# Mutating a minibinder against a DinB-like domain-containing protein

The target was a DinB-like domain-containing protein from Bacillales.

Target sequence: MAHHQNFITFIHSLKSFDENLLRKPIEDGKWSVIEIVGHFCPWDEFVLQHRIPYLLKGKSLPKGPSVDDLNTHSSLLARNEAVENTLEKCIGIREDLLSQLDQISDLNWMSELQINDANIAFYEYLKGLMEHDLHHIDQIKSTIKTGDYTS

Starting minibinder: MSAEEEIDEIVDEMKKDYVKLVKKIRKAKKKNGKSAKSEAKAAKEFILSDHGEPEEYDEFEKELEEALS

In silico complex, binder last:
């Protein structure tokens, strides 16, 4: 799926930028670039472990995790580890997810999924994941292009 | 090519792929006669419940589609 490959390429390209820029909050009181990257790690892992296998089997989906807990934990990890570690983890987990999604491409993308009390088409789920990625990629890109290089 | 120009090209490609998917979905929905609004709302609510992201997502699809149509 071209989207997820391009996502990986985008995250990899962030290695070319200064660490101080990646640790700068995108706006006062908000996450930094690297914290945004870090939050993909537990969410992609959740999708990989607790959404994709159940969707493939057509079974009821497990309850989603605590949003605040996952986001708080990933933010703390990103602030307390090397930028390279956060980038590499995001890339590696997304590569695993892409491999799983390639198996799903053999399914009818028009297939209906029971999610909570609603039936939705599989393509709507895939579209939603892409929208989440693009929203954050726009935030990261905007921060990088307006950032000052200070060393 | 600068690193900033490289990320611009990557992001532009991703946005074009997204718009192609949205157009493909709309064509398929018309062929199958499915209502788009309640299904799309349910899918959006499901993604937001898994990720807890800002409400500004509500306009994202429209803005990208208008920019790249």

All structures and binding outcomes described here were predicted by computation, and none was measured.

## Design 1: p.Tyr18Phe, p.Glu53Asp, p.Phe60Leu

Combining p.Tyr18Phe, p.Glu53Asp and p.Phe60Leu left the ranking about the same. In binder helix 1, Phe18 kept the tyrosine's packing but lacked the hydroxyl that had bonded to target Glu131, while Leu60 in helix 3 gained a backbone hydrogen bond to that glutamate. In the binder loop, the shorter Asp53 still bonded to target His132 and His136 but no longer to His39. Gains and losses may have balanced, and the starting sequence remained the current lead.

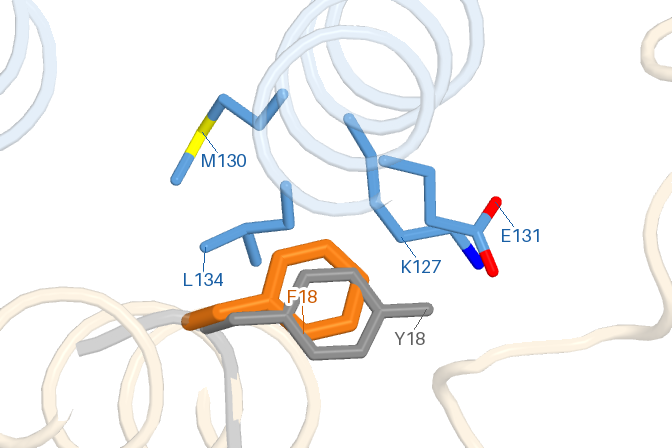
The p.Tyr18Phe site, with the old side chain in gray, the new one in orange, and target Lys127, Met130, Glu131 and Leu134 in blue. Only one of the repeated predictions is pictured each time, with dashes for its possible hydrogen bonds; only those that persist from model to model count as bonds in the text.

## Design 2: p.Glu53Asp, p.Glu56Gln

The predicted effect of p.Glu53Asp with p.Glu56Gln was roughly neutral. This time binder Asp53 made no lasting contact with the target, while Gln56 lay against target His135 as the glutamate had. The hydrogen bonds from binder Glu53 to the target histidines therefore seemed dispensable. Neither mutation was kept.

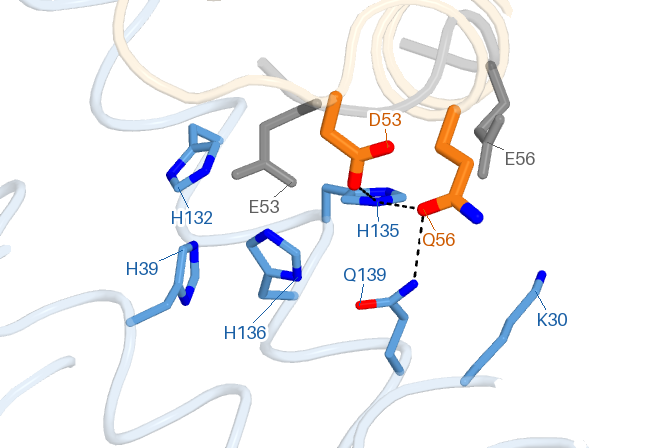
Mutations p.Glu53Asp and p.Glu56Gln with target His39, His132, His135 and His136.

## Design 3: p.Asp50Glu, p.Glu56Gly

With p.Asp50Glu and p.Glu56Gly, the binder ranked higher and became the current lead. In helix 2, Glu50 preserved the salt bridge to target Arg51, and its longer chain also packed against that arginine and target Phe46. Binder Gly56 gave up most of its contact with target His135, but nearby Pro54 settled against His135 and His136 as Glu53 lost its bonds to target His132 and His136. Added packing may have outweighed the lost hydrogen bonds, although neither mutation was tested alone.

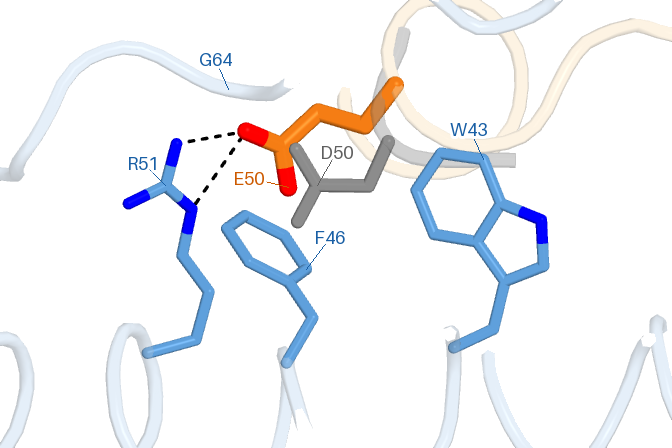
The p.Asp50Glu site with target Trp43, Phe46, Arg51 and Gly64.

## Design 4: p.Lys29Asn, p.Ala43Gln, p.Glu55Tyr

The set p.Lys29Asn, p.Ala43Gln and p.Glu55Tyr was disfavored by the calculation and dropped. Binder Lys29 and Glu55 had formed salt bridges with target Glu124 and Lys30, respectively. Asn29 instead hydrogen-bonded to target Tyr123, and Tyr55 only grazed the target, losing a backbone bond to His135 as well. Binder Gln43 reached the backbone of target Glu124, but binder Glu39 let go of target Ile120 and Ala121. The new hydrogen bonds apparently did not repay these losses.

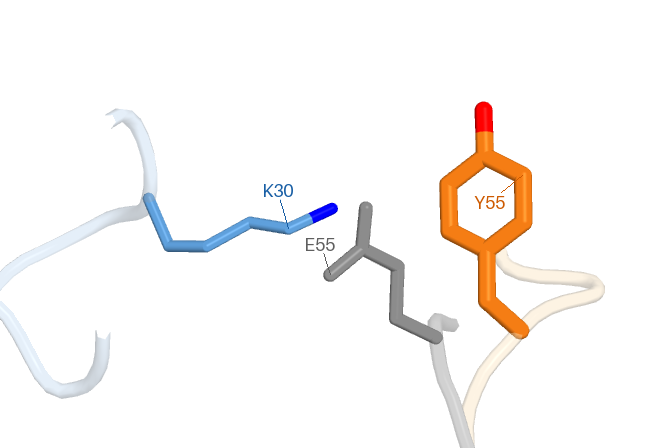
Mutation p.Glu55Tyr beside target Lys30.

## Design 5: p.Asp17Glu, p.Lys29Leu, p.Phe60Tyr

A design carrying p.Asp17Glu, p.Lys29Leu and p.Phe60Tyr was predicted to bind worse, so the current lead stood. Binder position 17 exchanged a hydrogen bond to target Asn6 for contact with Ala2. Leu29 replaced the salt bridge to target Glu124 with packing on Met110, and binder Tyr60 shifted from target Glu131 toward Asp138. Losing polar contacts along helix 1 may have been costly, but the individual effects could not be separated.

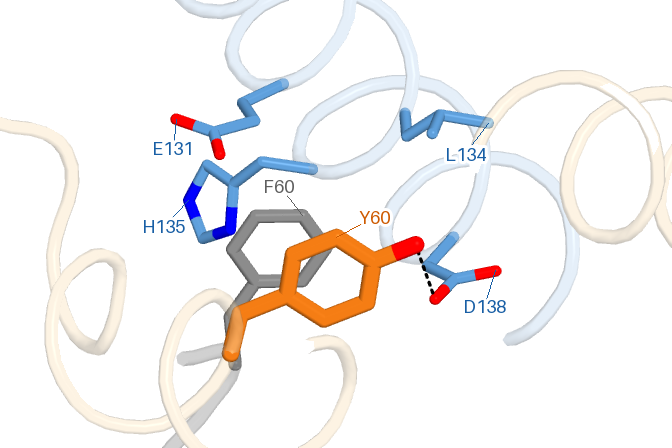
The p.Phe60Tyr site with target Glu131, Leu134, His135 and Asp138.

## Design 6: p.Lys15Ile, p.Asn32Lys, p.Phe60Tyr

When p.Lys15Ile and p.Asn32Lys accompanied p.Phe60Tyr, the predicted effect was positive, and all three entered the current lead. Binder Ile15 traded a salt bridge with target Asp138 for hydrophobic contact with Leu134. Farther along helix 1, Lys32 paired with target Glu112, taking over from binder Lys34, where the asparagine had merely brushed target Met110. Tyr60 made the same contacts as in design 5, suggesting that its companion mutations accounted for the opposite outcomes.

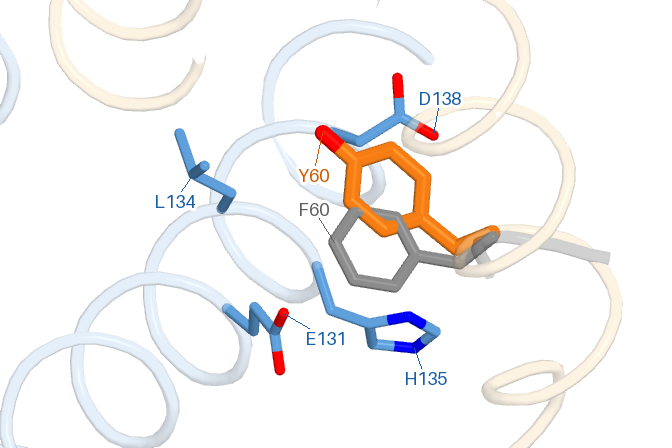
Mutation p.Phe60Tyr among target Glu131, Leu134, His135 and Asp138.

## Design 7: p.Phe46Val, p.Ile47Val, p.His51Arg

The helix 2 mutations p.Phe46Val, p.Ile47Val and p.His51Arg together ranked lower and were not kept. Binder Val46 still touched target Ile115 and Tyr125 but fell short of Leu61, which the aromatic ring had reached. Val47 kept its contacts and added target Leu129. Binder Arg51 stayed on target Trp43 and gained a salt bridge to Asp44, though it also approached the like charge of target Arg94. Reduced hydrophobic bulk was a plausible cause of the decline.

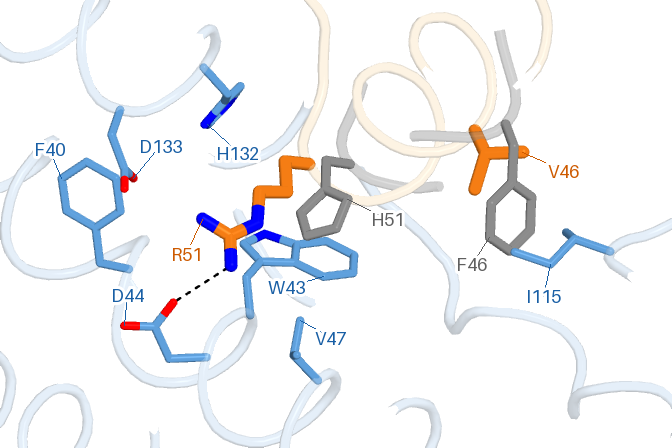
Mutations p.His51Arg and p.Phe46Val with target Trp43, Asp44, Ile115 and His132.

## Design 8: p.Leu21Asp, p.Phe46Trp, p.Leu64Phe

Introducing p.Leu21Asp, p.Phe46Trp and p.Leu64Phe gave a binder predicted to bind far worse, and it was discarded. The calculation could not place it reliably on the target, so its contacts were unknown. Binder Leu21 had rested among target Trp109, Lys127 and Met130, a largely nonpolar setting where a carboxylate would probably be costly to bury. The larger rings at binder positions 46 and 64 may also have crowded the interface.

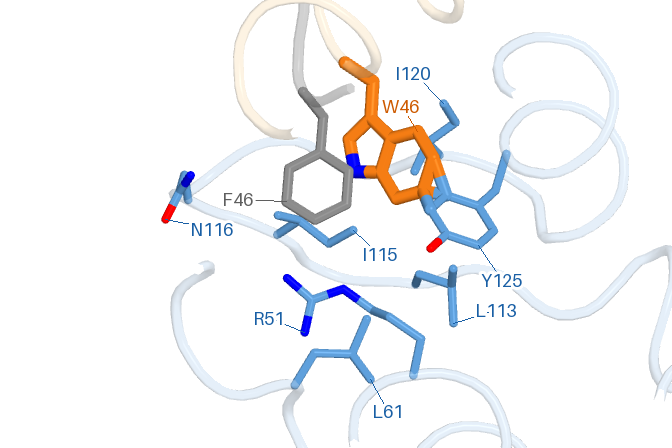
The p.Phe46Trp site with target Arg51, Leu61, Ile115 and Tyr125.

## Design 9: p.Lys24Arg, p.Glu55Met

For p.Lys24Arg with p.Glu55Met, the predicted effect was negative. Binder Arg24 kept the contact with target Trp109 and added a salt bridge to Asp106. In the loop, however, Met55 lost both the salt bridge to target Lys30 and the backbone bond to His135. As in design 4, removing binder Glu55 accompanied a decline, hinting that this acid helped to anchor the loop. The current lead was unchanged.

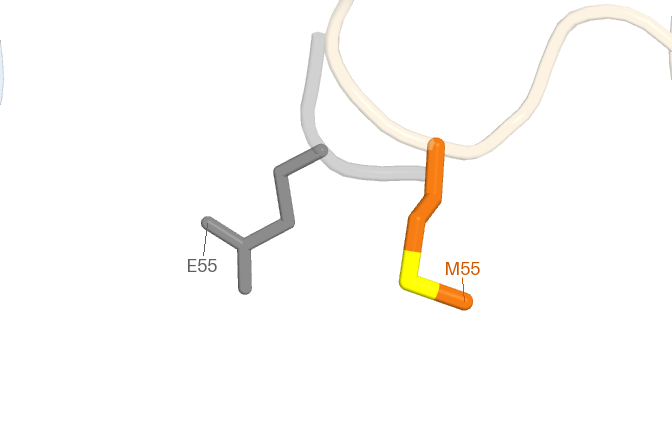
Mutation p.Glu55Met, with the old binder overlaid on the new pose and no target residue near enough to draw.

## Design 10: p.Ala36Tyr, p.Pro54Phe

The pair p.Ala36Tyr and p.Pro54Phe ranked far lower and was set aside. Binder Ala36 had scarcely met the target, whereas Tyr36 packed against target Lys127 and hydrogen-bonded to it. Phe54 retained the proline's contacts with target His132 and His135 but lost His136, and binder Ile15 and Lys32 also lost their partners. Because proline restricts the backbone, replacing it may have unsettled the loop, although the tyrosine could also have shifted the binder.

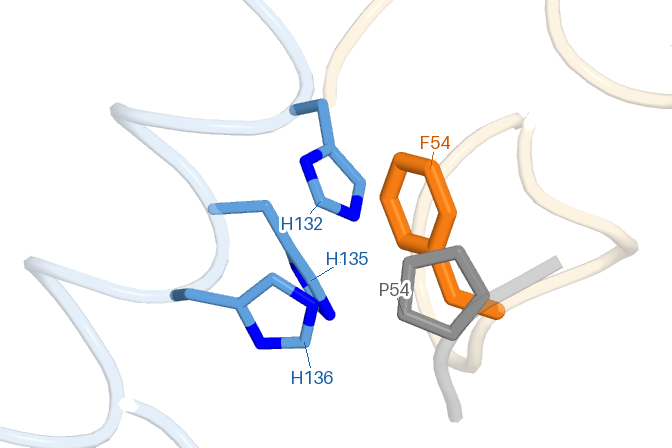
The p.Pro54Phe site with target His132, His135 and His136.

## Design 11: p.Lys29Ser, p.Lys44Arg, p.His51Arg

Together, p.Lys29Ser, p.Lys44Arg and p.His51Arg were favored by the calculation, giving a new current lead. The mutated residues' own contacts did not explain this. Binder Ser29 lost the salt bridge to target Glu124, Arg44 had no stable partner, and binder Arg51 lay on target Trp43 as the histidine had.

The benefit may have been indirect: binder Glu39 gained contact with target Asn119, binder Phe46 with target Arg51, and binder Tyr57 bonded to the backbone of target His132. The result also cautioned against blaming designs 4 and 5 solely on the lost Lys29 salt bridge, or design 7 solely on the arginine.

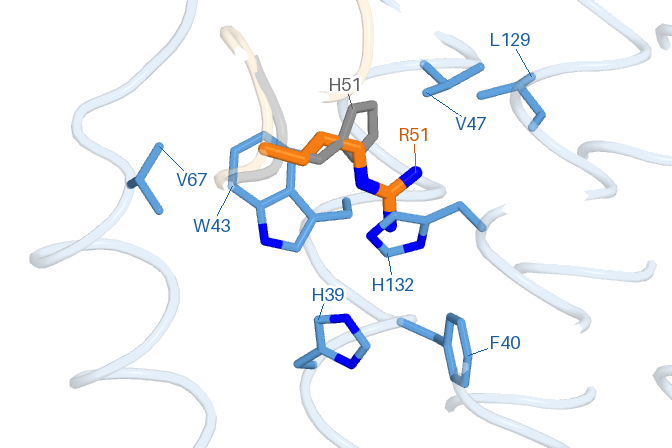
Mutation p.His51Arg with target Phe40, Trp43, Val47 and His132.

## Design 12: p.Glu50Met, p.Leu64Phe

Mutations p.Glu50Met and p.Leu64Phe had a strongly negative predicted effect and were not retained. Binder Glu50 had engaged target Phe46 and Arg51, but Met50 turned up against target Leu134 and Asp138, indicating a different pose. Binder Phe64 lost the leucine's contact with target Glu131. The missing salt bridge may have let the binder move, but Phe64, also present in design 8, was equally suspect.

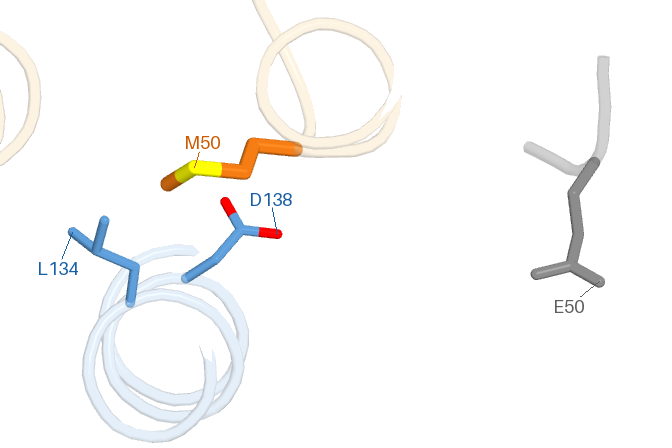
Mutation p.Glu50Met with target Leu134 and Asp138, the old binder overlaid on the new pose.

## Design 13: p.Ile25Phe, p.Ala40Gly

After p.Ile25Phe and p.Ala40Gly, the design ranked below the current lead, which stayed in place. Binder Phe25 remained on target Tyr123 and reached Trp109 and Met110, but both it and binder Leu21 lost contact with target Lys127. Binder position 40 was marginal to the interface before and after. The ring may have displaced helix 1, or the flexible glycine may have destabilized helix 2.

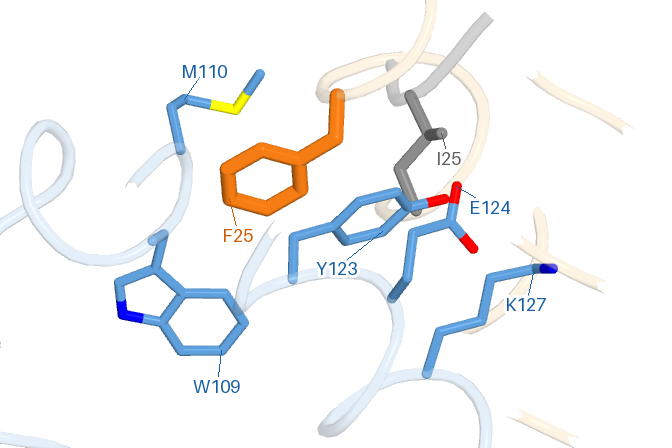
The p.Ile25Phe site with target Trp109, Met110, Tyr123 and Lys127.

## Design 14: p.Ile47Gln, p.Glu63Leu, p.Leu64Ala

The combination of p.Ile47Gln, p.Glu63Leu and p.Leu64Ala was heavily disfavored and went no further. Binder Gln47 hydrogen-bonded to the backbone of target Gly128 but surrendered the isoleucine's packing on Tyr125 and Leu129. In helix 3, Leu63 removed a charge lying close to the similarly acidic target Asp138, while Ala64 no longer reached target Glu131. Lost packing probably outweighed any electrostatic relief.

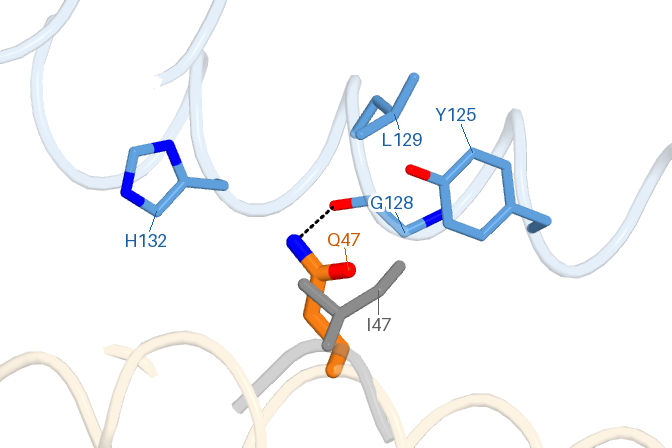
Mutation p.Ile47Gln with target Tyr125, Gly128, Leu129 and His132.

## Design 15: p.Ile47Val, p.Glu50Gly, p.Tyr57Met

With p.Ile47Val, p.Glu50Gly and p.Tyr57Met, binding was predicted to be much worse, and the current lead held. Binder Val47 kept the isoleucine's partners, but Gly50 lost the salt bridge to target Arg51 and the contact with target Phe46. Met57 still lay against target His132 and His135, without the tyrosine's hydrogen bond. Alongside design 12, this suggested that binder Glu50 mattered, though neither design isolated it.

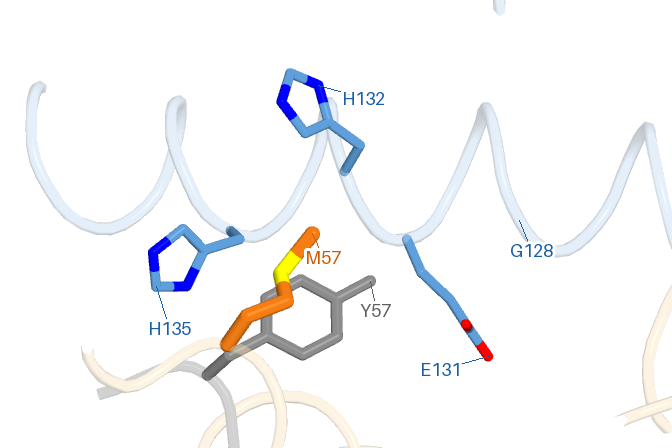
The p.Tyr57Met site with target Gly128, Glu131, His132 and His135.

## Design 16: p.Tyr18Ala, p.Ile25Thr, p.Arg51Met

The design bearing p.Tyr18Ala, p.Ile25Thr and p.Arg51Met ranked far lower and was not adopted. Binder Ala18 touched only target Met130, losing the packing on Glu131 and Leu134 along with the hydrogen bond. Binder Thr25 kept its predecessor's partners and added target Trp109, and Met51 stayed on target Trp43. Since phenylalanine had been tolerated at position 18 in design 1, loss of the ring was a likelier cause than loss of the hydroxyl.

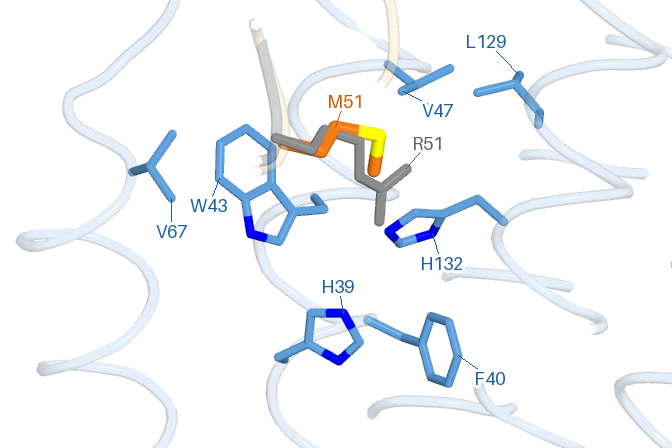
Mutation p.Arg51Met with target Phe40, Trp43, Val47 and His132.

## The final design and what the target wanted

Design 11 was the best overall, ranking far higher than the start with a confidently predicted interface. It carried p.Lys15Ile, p.Lys29Ser, p.Asn32Lys, p.Lys44Arg, p.Asp50Glu, p.His51Arg, p.Glu56Gly and p.Phe60Tyr.

Final sequence: MSAEEEIDEIVDEMIKDYVKLVKKIRKASKKKGKSAKSEAKAAREFILSERGEPEGYDEYEKELEEALS

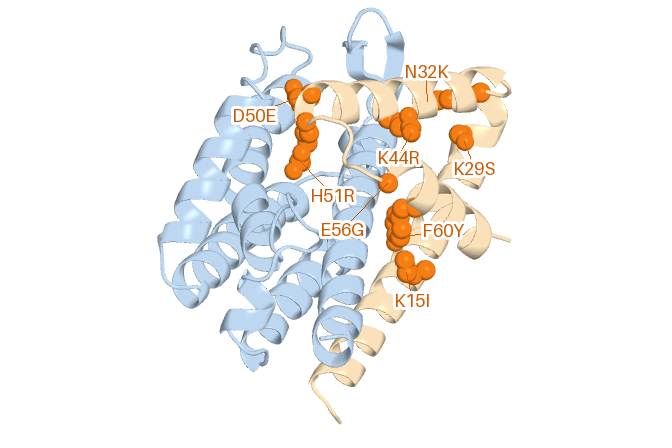
The whole final complex, with the target in pale blue, the binder in pale orange and side chains that differ from the start as orange spheres.

The predictions favored a broad nonpolar face supported by selected salt bridges, although the grouped mutations made each positional preference an inference. On binder helix 1, the unvaried Ile7, Ile10, Val11 and Met14 covered a target surface including Phe7, Phe10 and Phe17. Favored designs extended this face with an aromatic ring at position 18, against target Met130 and Leu134, and aliphatic chains at 15, 21 and 25. On helix 2 they kept Phe46 and Ile47 around target Tyr125.

The preferred charge pairs joined binder Glu50 to target Arg51, binder Glu55 to target Lys30, and binder Lys32 to target Glu112. Around target His132 and His135, the calculation favored a binder with proline at 54 and tyrosines at 57 and 60, while the original polar contacts of binder positions 29 and 53 appeared expendable. It disfavored designs that shrank the central hydrophobic side chains or made them polar, removed the acids at 50 or 55, or put bulky rings at 25, 54 or 64, even when new contacts formed elsewhere.